Target, a HTH merR-type domain-containing protein from Cyanophyceae: MAPQVIQANGHTLQELAWRLSTVRRKRVPIRTLRWWIEQLHMEPNEYGLYDDSDLALLISLVLFLKRCRSVAKFKTLLLQELETHAP

Starting binder, a nanobody numbered sequentially along its chain: EVQLAESGGGLVEPGGSLRLSCAASGRMGGIVLMGWGRQAPGKQRELVATISFLGDTFYVDSVKGRFTISRDNAKNTVYLQMNSLKPEDTAVYYCNALQLYPGFRRRLSWGQGTQVTVSS

Computed backbone of the complex, before any changes:
């Protein structure tokens, strides 16, 4: 009997923190990551996993924060982009 | 949703170069990220490079310094310049785009893929 292959494409909260810490070159505490997730209204799937779209946006936030230490400003810029180019 | 069409793949010798293009069309509003992933046979798809609507770029370590992502907003096109190609870069390369909707809802779309083969 073959073991069941885990087919979910996603990242645990701990994996996100590890990957983001690598991008940041400094540890990302879980508390900080939970705050970012909340600010960006990210929801995990039914297995508690975040997908590649979540990771990509969080990477962009981390890169932005290196040059501008404001999550609020990042959100404002995202919302301005939506207003200007909404479908 | 957005439609993504990749081109520029092919067969190239080690050390060679290729330029991938990804043209976006359809419902293109709210695109806040574009990028490239790749999938080698028997492996999971991995992110390769991304570019944000603010111009910030990210590259995985294995391609940093060799690959360059750029975006031409006038043509709704993103490019991946791949230099110093290695056999390990052999994969199907997929374009992706993240669209933002009200309430920070998001949709990640993928293209059909273009084959890149690096072989002697």
């Amino acid at each position: 009997m073959a073991p069941q292959v885990i087919q979910a494409n996603g990242h645990t909260l701990q994996e996100l923190a590890w990957r983001l810490s690598t991008v940041r070159r400094k540890r990302v505490p879980i508390r900080t990551l939970r705050w970012w997730i909340e600010q960006l209204h990210m929801e995990p799937n039914e297995y508690g996993l975040y997908d590649d779209s979540d990771l990509a946006l969080l990477i962009s936030l981390v890169l932005f924060l290196k040059r501008c230490r404001s999550v609020a400003k990042f959100k404002t810029l995202l919302l301005q982009e939506l207003e200007t180019h909404a479908p | 949703e957005v439609q993504l069409a990749e081109s520029g793949g092919g067969l190239v010798e080690p050390g060679g170069s290729l330029r991938l293009s990804c043209a976006a069309s359809g419902r293109m509003g709210g695109i806040v990220l574009m990028g490239w992933g790749r999938q080698a046979p028997g492996k999971q798809r991995e992110l390769v490079a991304t570019i944000s609507f603010l111009g910030d770029t990210f590259y995985v370590d294995s391609v940093k310094g060799r690959f360059t992502i750029s975006r031409d907003n006038a043509k709704n096109t993103v490019y991946l310049q791949m230099n110093s190609l290695k056999p390990e870069d052999t994969a199907v390369y997929y374009c992706n785009a993240l669209q933002l909707y009200p309430g920070f809802r998001r949709r990640l779309s993928w293209g059909q893929g273009t084959q890149v083969t690096v072989s002697s």

All structures and effects on binding below were computed, so they are plausible estimates rather than measurements.

## Step 1: G29A and L100A

Binding to the target, given G29A and L100A, was predicted to drop. In the binder's CDR3, L100 had rested against target L78, while the shorter alanine met target L82 instead. Position 29 in CDR1 only grazed the target either way. Binder G30 and G103 lost their backbone hydrogen bonds to target H85 and H41, and binder Y101 left target P87, suggesting that both loops had been disturbed. The starting design remained the incumbent.

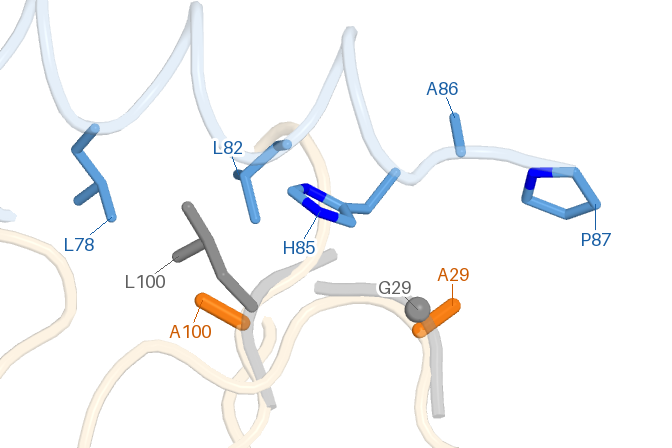
G29A and L100A, with old side chains in gray, new ones in orange, and target L78, L82, H85 and P87 in blue. Only one of the repeated predictions is pictured each time, with dashes for its possible hydrogen bonds; the text goes by what most predictions agree on, which may be fewer bonds.

## Step 2: S52T and F104L

Predicted binding with S52T and F104L improved. In CDR2, threonine's extra methyl group turned a glancing contact with target S60 into packing. In CDR3, leucine kept the contacts with target L40 and H41 but gave up the ring's reach to K75, L78 and L79, while binder R106 settled against target S53. A closer fit at S60 may have helped, although the edits were not separated. Both were carried forward.

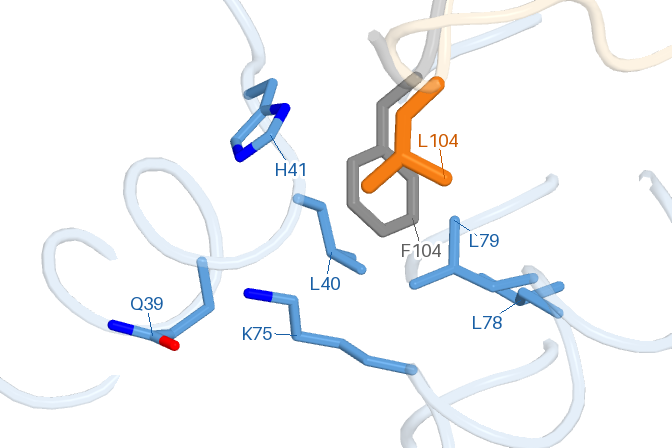
F104L beside target L40, H41, K75, L78 and L79.

## Step 3: Q99E and R106H

The computed effect of Q99E and R106H on binding was favorable. In CDR3, R106 had made a salt bridge with target D54 and a hydrogen bond to the backbone of target L40. Histidine replaced these with a hydrogen bond to D54 and still lay against target M42, S53 and L57, so a compact polar ring apparently sufficed here. Binder positions 99 and 101 both lost contact with target P87, while binder D56 and L104 gained packing against target R67 and L78, respectively. Both edits entered the incumbent.

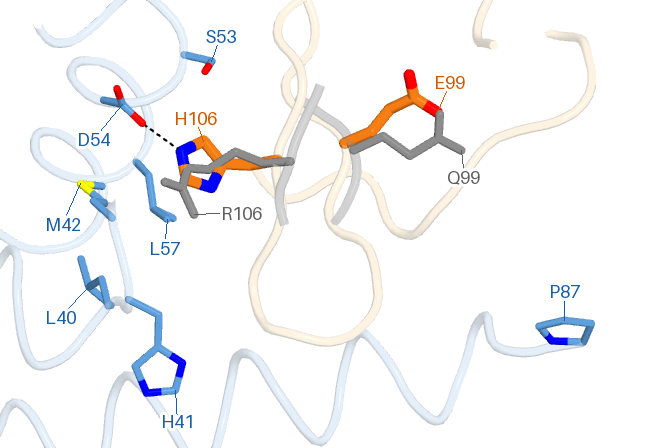
R106H and Q99E with target M42, S53, D54, L57 and P87.

## Step 4: I31R and Y101L

Given I31R and Y101L, modelled binding fell. In CDR1, I31 had only brushed target E81, whereas arginine formed a salt bridge with it and hydrogen bonds to both E81 and H85. Binder position 101 stayed at the fringe of target L82, and binder L104 exchanged target L78 for L79. The contacts did not readily explain the decline, though exposed polar pairs often repay little of the cost of shedding water. The incumbent was kept.

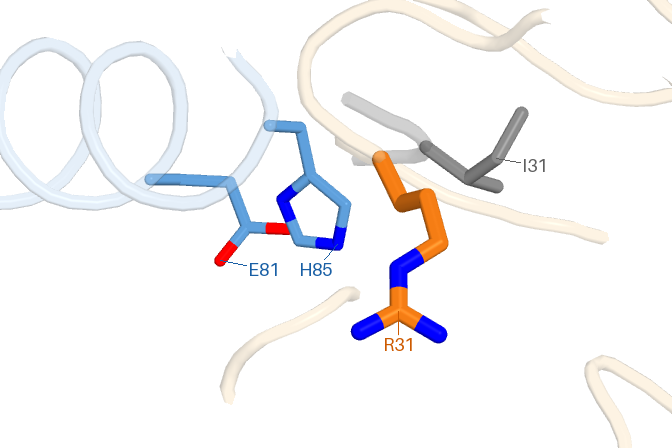
I31R with target E81 and H85.

## Step 5: L54I and F58S

Binding with L54I and F58S was predicted to worsen. Both sat in CDR2. Isoleucine kept the contact with target F64 but traded target L77 for R67. Serine still met target L63 but lacked the ring's reach to V23, and binder D56 stopped packing against target R67. Poorer coverage of this hydrophobic surface was a likely cause, and neither edit was retained.

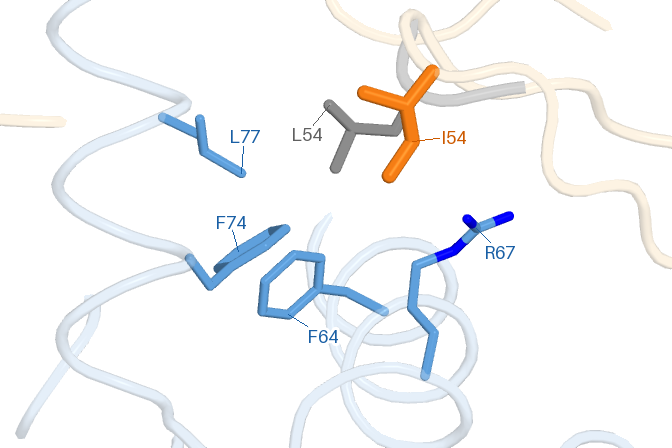
L54I among target F64, R67, F74 and L77.

## Step 6: I31K and L108A

The predicted effect of I31K and L108A was strongly unfavorable. Lysine, like isoleucine, hardly engaged target E81. Near the end of CDR3, L108 had lain against target D52 and S53, whereas alanine only skimmed D51 and S53. Binder W110 now met target D52 and binder L104 reached target L79, but binder D56 lost its packing against target R67. Removing the leucine's bulk seemed the likelier cause, since even polar residues offer surface to pack against. The incumbent stood.

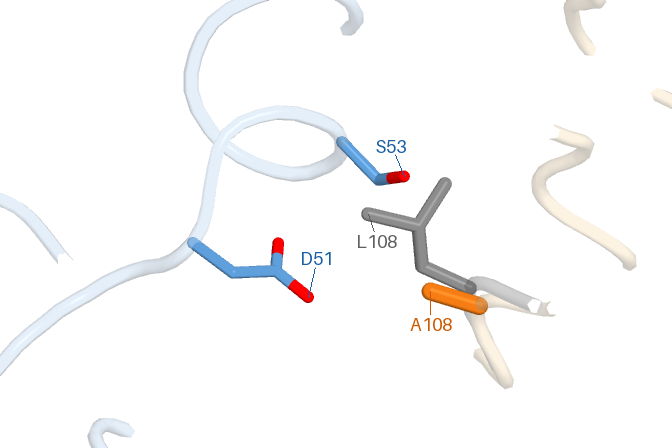
L108A near target D51 and S53, with the old binder laid onto the new pose.

## Step 7: V32I and L33G

Given V32I and L33G, predicted binding stayed about level. In CDR1, the larger I32 kept target L78 and added E81, while glycine gave up the contact that L33 had made with target A56. Binder L54 also reached target F74. The gains and the loss may have cancelled, or each may have mattered little. Neither edit was adopted.

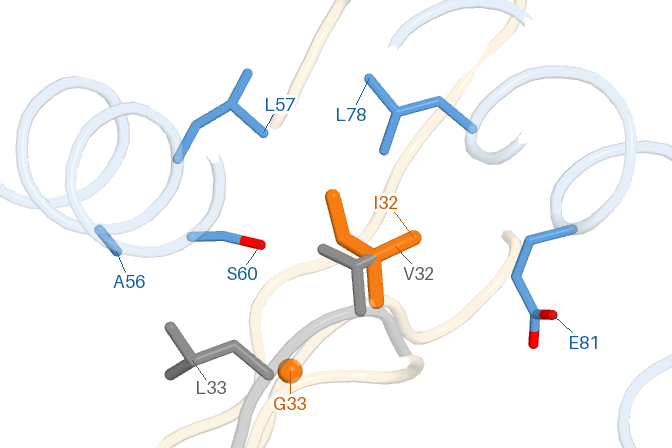
V32I and L33G with target A56, L78 and E81.

## Step 8: L98K and L104Y

Computed binding with L98K and L104Y worsened sharply. In CDR3, L98 had covered target S53, A56 and L57. Lysine made a hydrogen bond to target S53 and a salt bridge with D54, but abandoned the two nonpolar partners. Tyrosine kept target H41 and exchanged L40 and L78 for K75 and L79. The whole binder shifted, rearranging its CDR2 contacts. New polar bonds apparently could not replace the lost hydrophobic fit, and both edits were discarded.

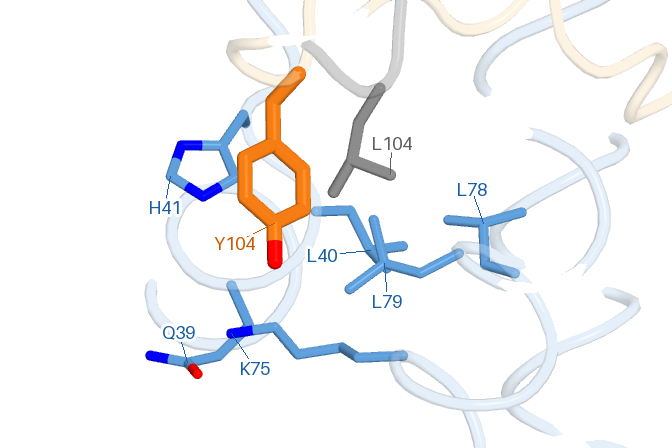
L104Y beside target L40, H41, K75, L78 and L79.

## Step 9: F58M and G103N

The modelled effect of F58M and G103N on binding was essentially null. Methionine preserved the ring's contacts with target V23 and L63 and added I59, suggesting that a flexible hydrophobic chain could stand in for an aromatic one. In CDR3, asparagine scarcely met target H41, just like the glycine before it. The incumbent was unchanged.

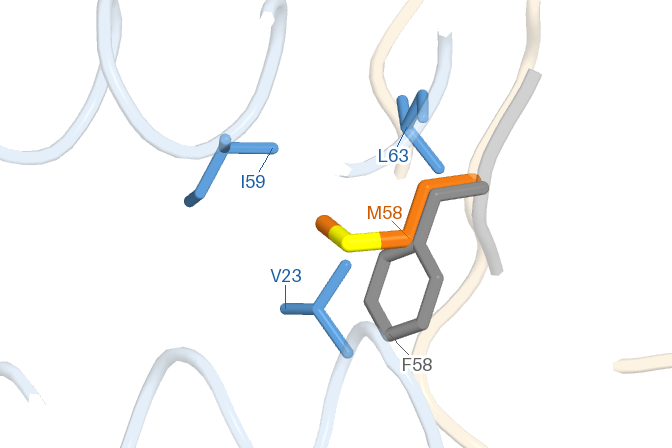
F58M with target V23, I59 and L63.

## Step 10: G30E and L100M

Binding to the target, given G30E and L100M, was expected to stay roughly level. In CDR1, glutamate packed against target E81, bringing two negative charges together. In CDR3, methionine retained target L78 and extended to L57. Repulsion may have offset the added packing, though this pair could not establish that. Neither edit was kept.

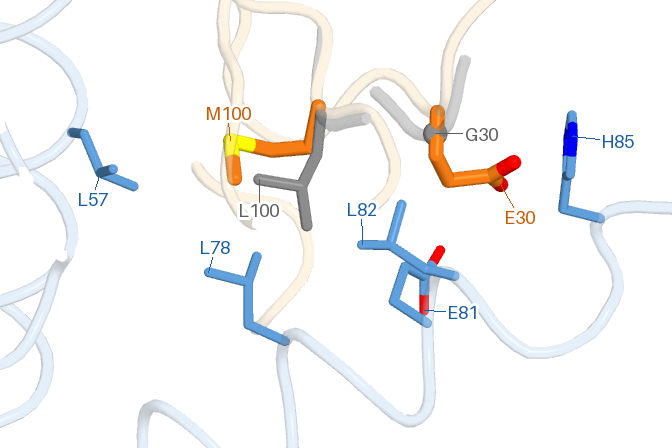
L100M and G30E with target L57, L78, E81 and H85.

## Step 11: I31G and T52I

Predicted binding with I31G and T52I held about steady. Removing the side chain at binder position 31 cost only a marginal contact with target E81. Isoleucine at 52, branched like threonine, kept target S60 and added L63, and binder M28 came against target H85. The threonine hydroxyl therefore seemed dispensable, but the incumbent stayed.

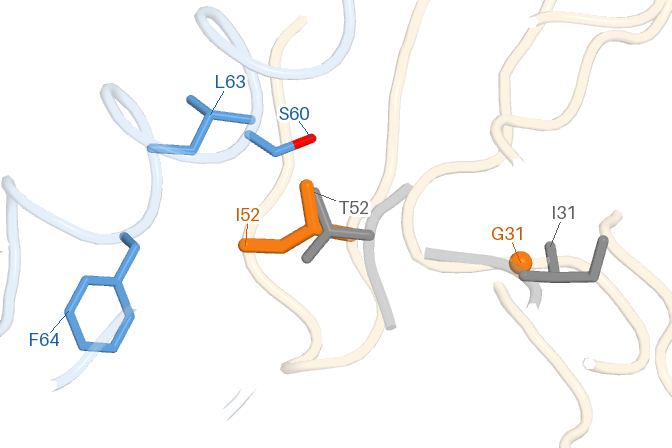
T52I and I31G with target S60, L63 and F64.

## Step 12: F58Y and L104F

The computed effect of F58Y and L104F was roughly neutral. Tyrosine covered target V23 and L63 as phenylalanine had. Restoring phenylalanine at binder position 104 added target K75 and L79 to L40, H41 and L78, with no evident benefit. This suggested that either leucine or phenylalanine suited the site, and cautioned against crediting step 2 to F104L alone. Both edits were left behind.

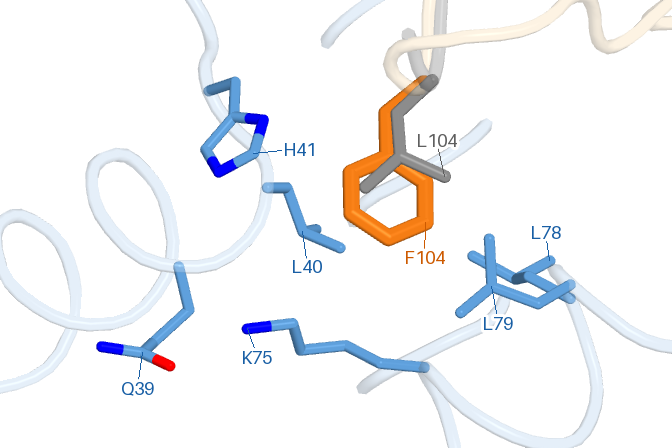
L104F among target L40, H41, K75, L78 and L79.

## Step 13: G30L and L98F

Given G30L and L98F, predicted binding dropped steeply. Leucine reached target E81, L82 and H85, where glycine had only brushed H85. Phenylalanine kept target S53, A56 and L57, and binder L108 gained a backbone hydrogen bond to S53. However, binder L104 lost target L40 and L78, and binder H106 lost target M42. The bulkier ring may have pried the rest of CDR3 from its seat. The incumbent was retained.

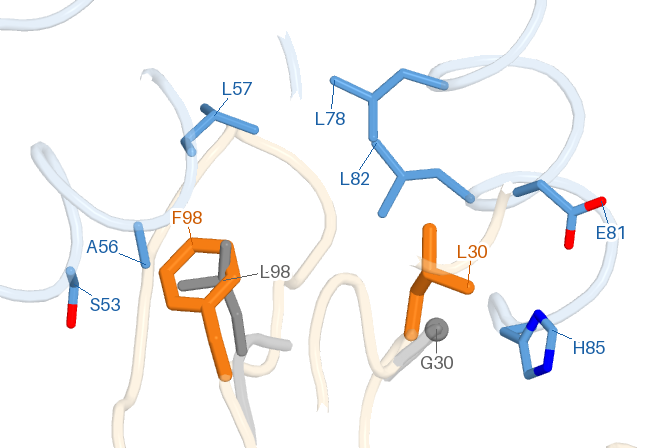
L98F and G30L with target S53, A56, L57, E81, L82 and H85.

## Step 14: L33V and L100V

Binding with L33V and L100V was predicted to hold roughly steady. Both edits shortened a hydrophobic side chain. Binder V33 merely skirted target A56, against which leucine had packed, and binder V100 met target L82 instead of L78. These positions seemed to tolerate trimming, but neither edit was carried forward.

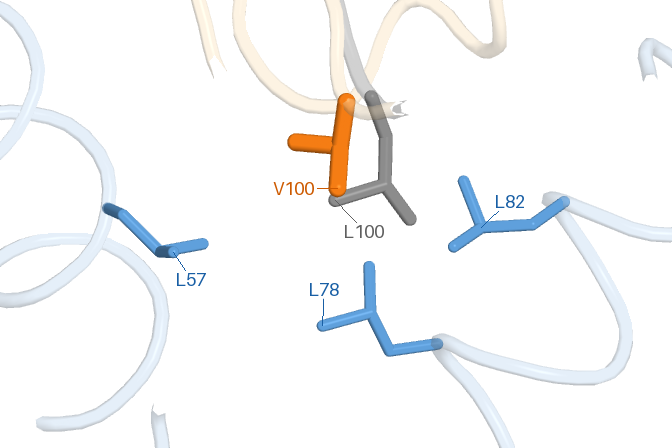
L100V near target L57, L78 and L82.

## Step 15: V32I and T57I

The predicted effect of V32I and T57I was negligible. Binder I32 lay against target L78 as valine had, and position 57 in CDR2 remained at the edge of target L63. Binder L54 picked up target F74. The new side chains apparently found little extra surface to bury, and the incumbent stood.

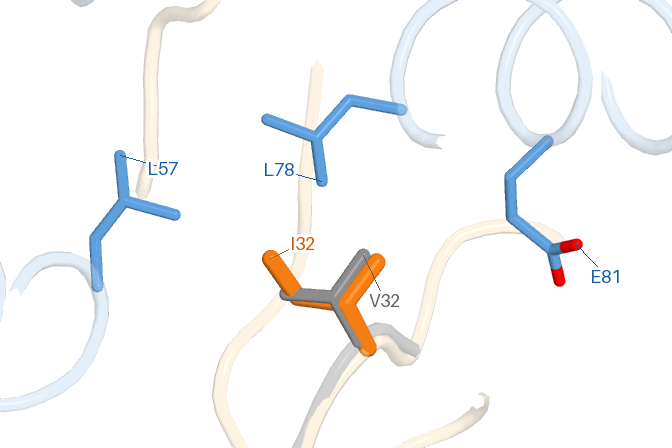
V32I with target L57, L78 and E81.

## Step 16: G30V and Y101F

Given G30V and Y101F, modelled binding rose. In CDR1, valine replaced glycine's faint contact with target H85 by packing against E81, L82 and H85 along a target helix. A small branched side chain could both cover that surface and stiffen the loop. In CDR3, F101 only grazed target L82, as tyrosine had. The contacts pointed toward valine, but removing the hydroxyl may also have contributed. Both edits joined the incumbent.

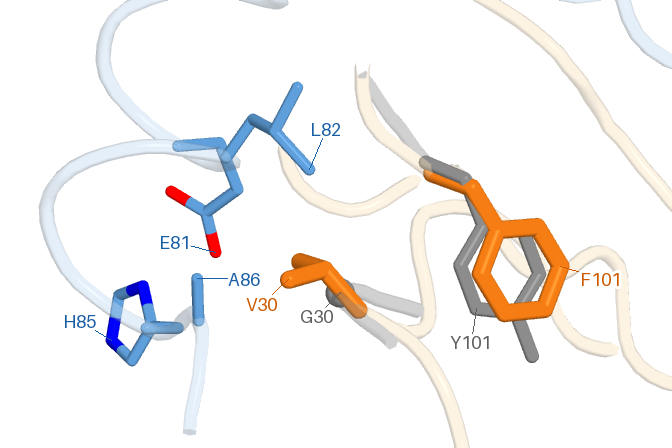
G30V and Y101F with target E81, L82, H85 and A86.

## Step 17: F101L and L108A

Predicted binding with F101L and L108A worsened greatly. Binder position 101 remained peripheral to target L82, while alanine again lost the packing against target D52 and S53. The binder shifted: its T52 left target S60, and its D56 and F58 left target L63, as new contacts formed with target S53, A56 and I59. Together with step 6, this cast suspicion on L108A, although it was never tried alone and leucine at 101 had also accompanied the decline in step 4. Neither edit was kept.

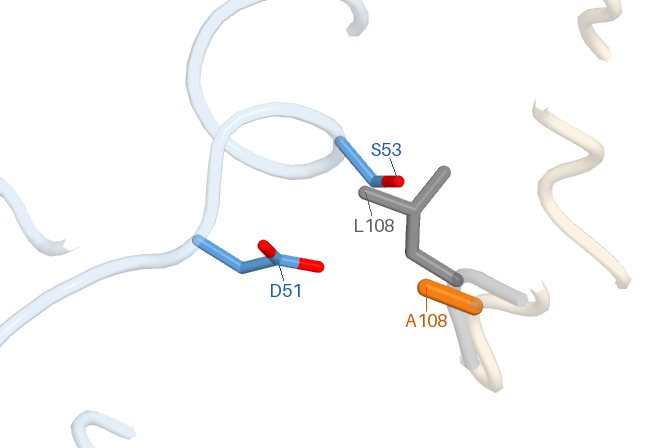
L108A beside target D51 and S53, with the old binder superimposed on the new pose.

## The final design

The best design came from step 16. It carried G30V, S52T, Q99E, Y101F, F104L and R106H, and was predicted to bind far better than the start, with a confidently modelled interface.

Final binder: EVQLAESGGGLVEPGGSLRLSCAASGRMGVIVLMGWGRQAPGKQRELVATITFLGDTFYVDSVKGRFTISRDNAKNTVYLQMNSLKPEDTAVYYCNALELFPGLRHRLSWGQGTQVTVSS

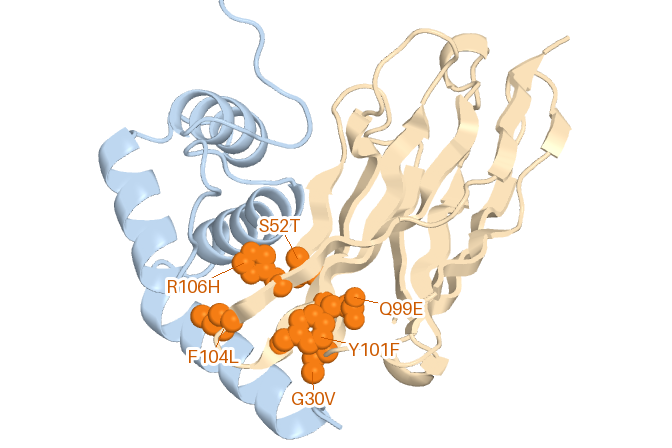
The final complex, with the target in pale blue, the binder in pale orange and side chains that differ from the start as orange spheres.

## What this target wanted from a binder

The predictions favored a mostly hydrophobic interface with well-matched side chain sizes. In CDR3, that meant leucine at 98 against target S53, A56 and L57, and leucine at 108 against target D52 and S53. Binder position 104 took leucine or phenylalanine against target L40, H41 and L78, position 100 took a medium nonpolar side chain near target L78 and L82, and histidine at 106 supplied a hydrogen bond to target D54.

In CDR2, the favored design placed F53 and L54 on the patch around target F64, F74, L77 and L78, and paired its D56 with target R67. Threonine or isoleucine at 52 suited target S60, and phenylalanine, tyrosine or methionine at 58 covered target V23 and L63. In CDR1, valine at 30 lay along target E81, L82 and H85.

The predictions disfavored designs with lysine or phenylalanine at binder position 98, alanine at 100 or 108, or serine at 58. Those with a positive charge at 31 or leucine at 101 also fared poorly, for less evident reasons. Because edits always came in pairs, each assignment of blame remained an inference. Across the steps, extra contacts, even salt bridges, did not improve predicted binding when CDR3 lost its established packing on the target's leucines.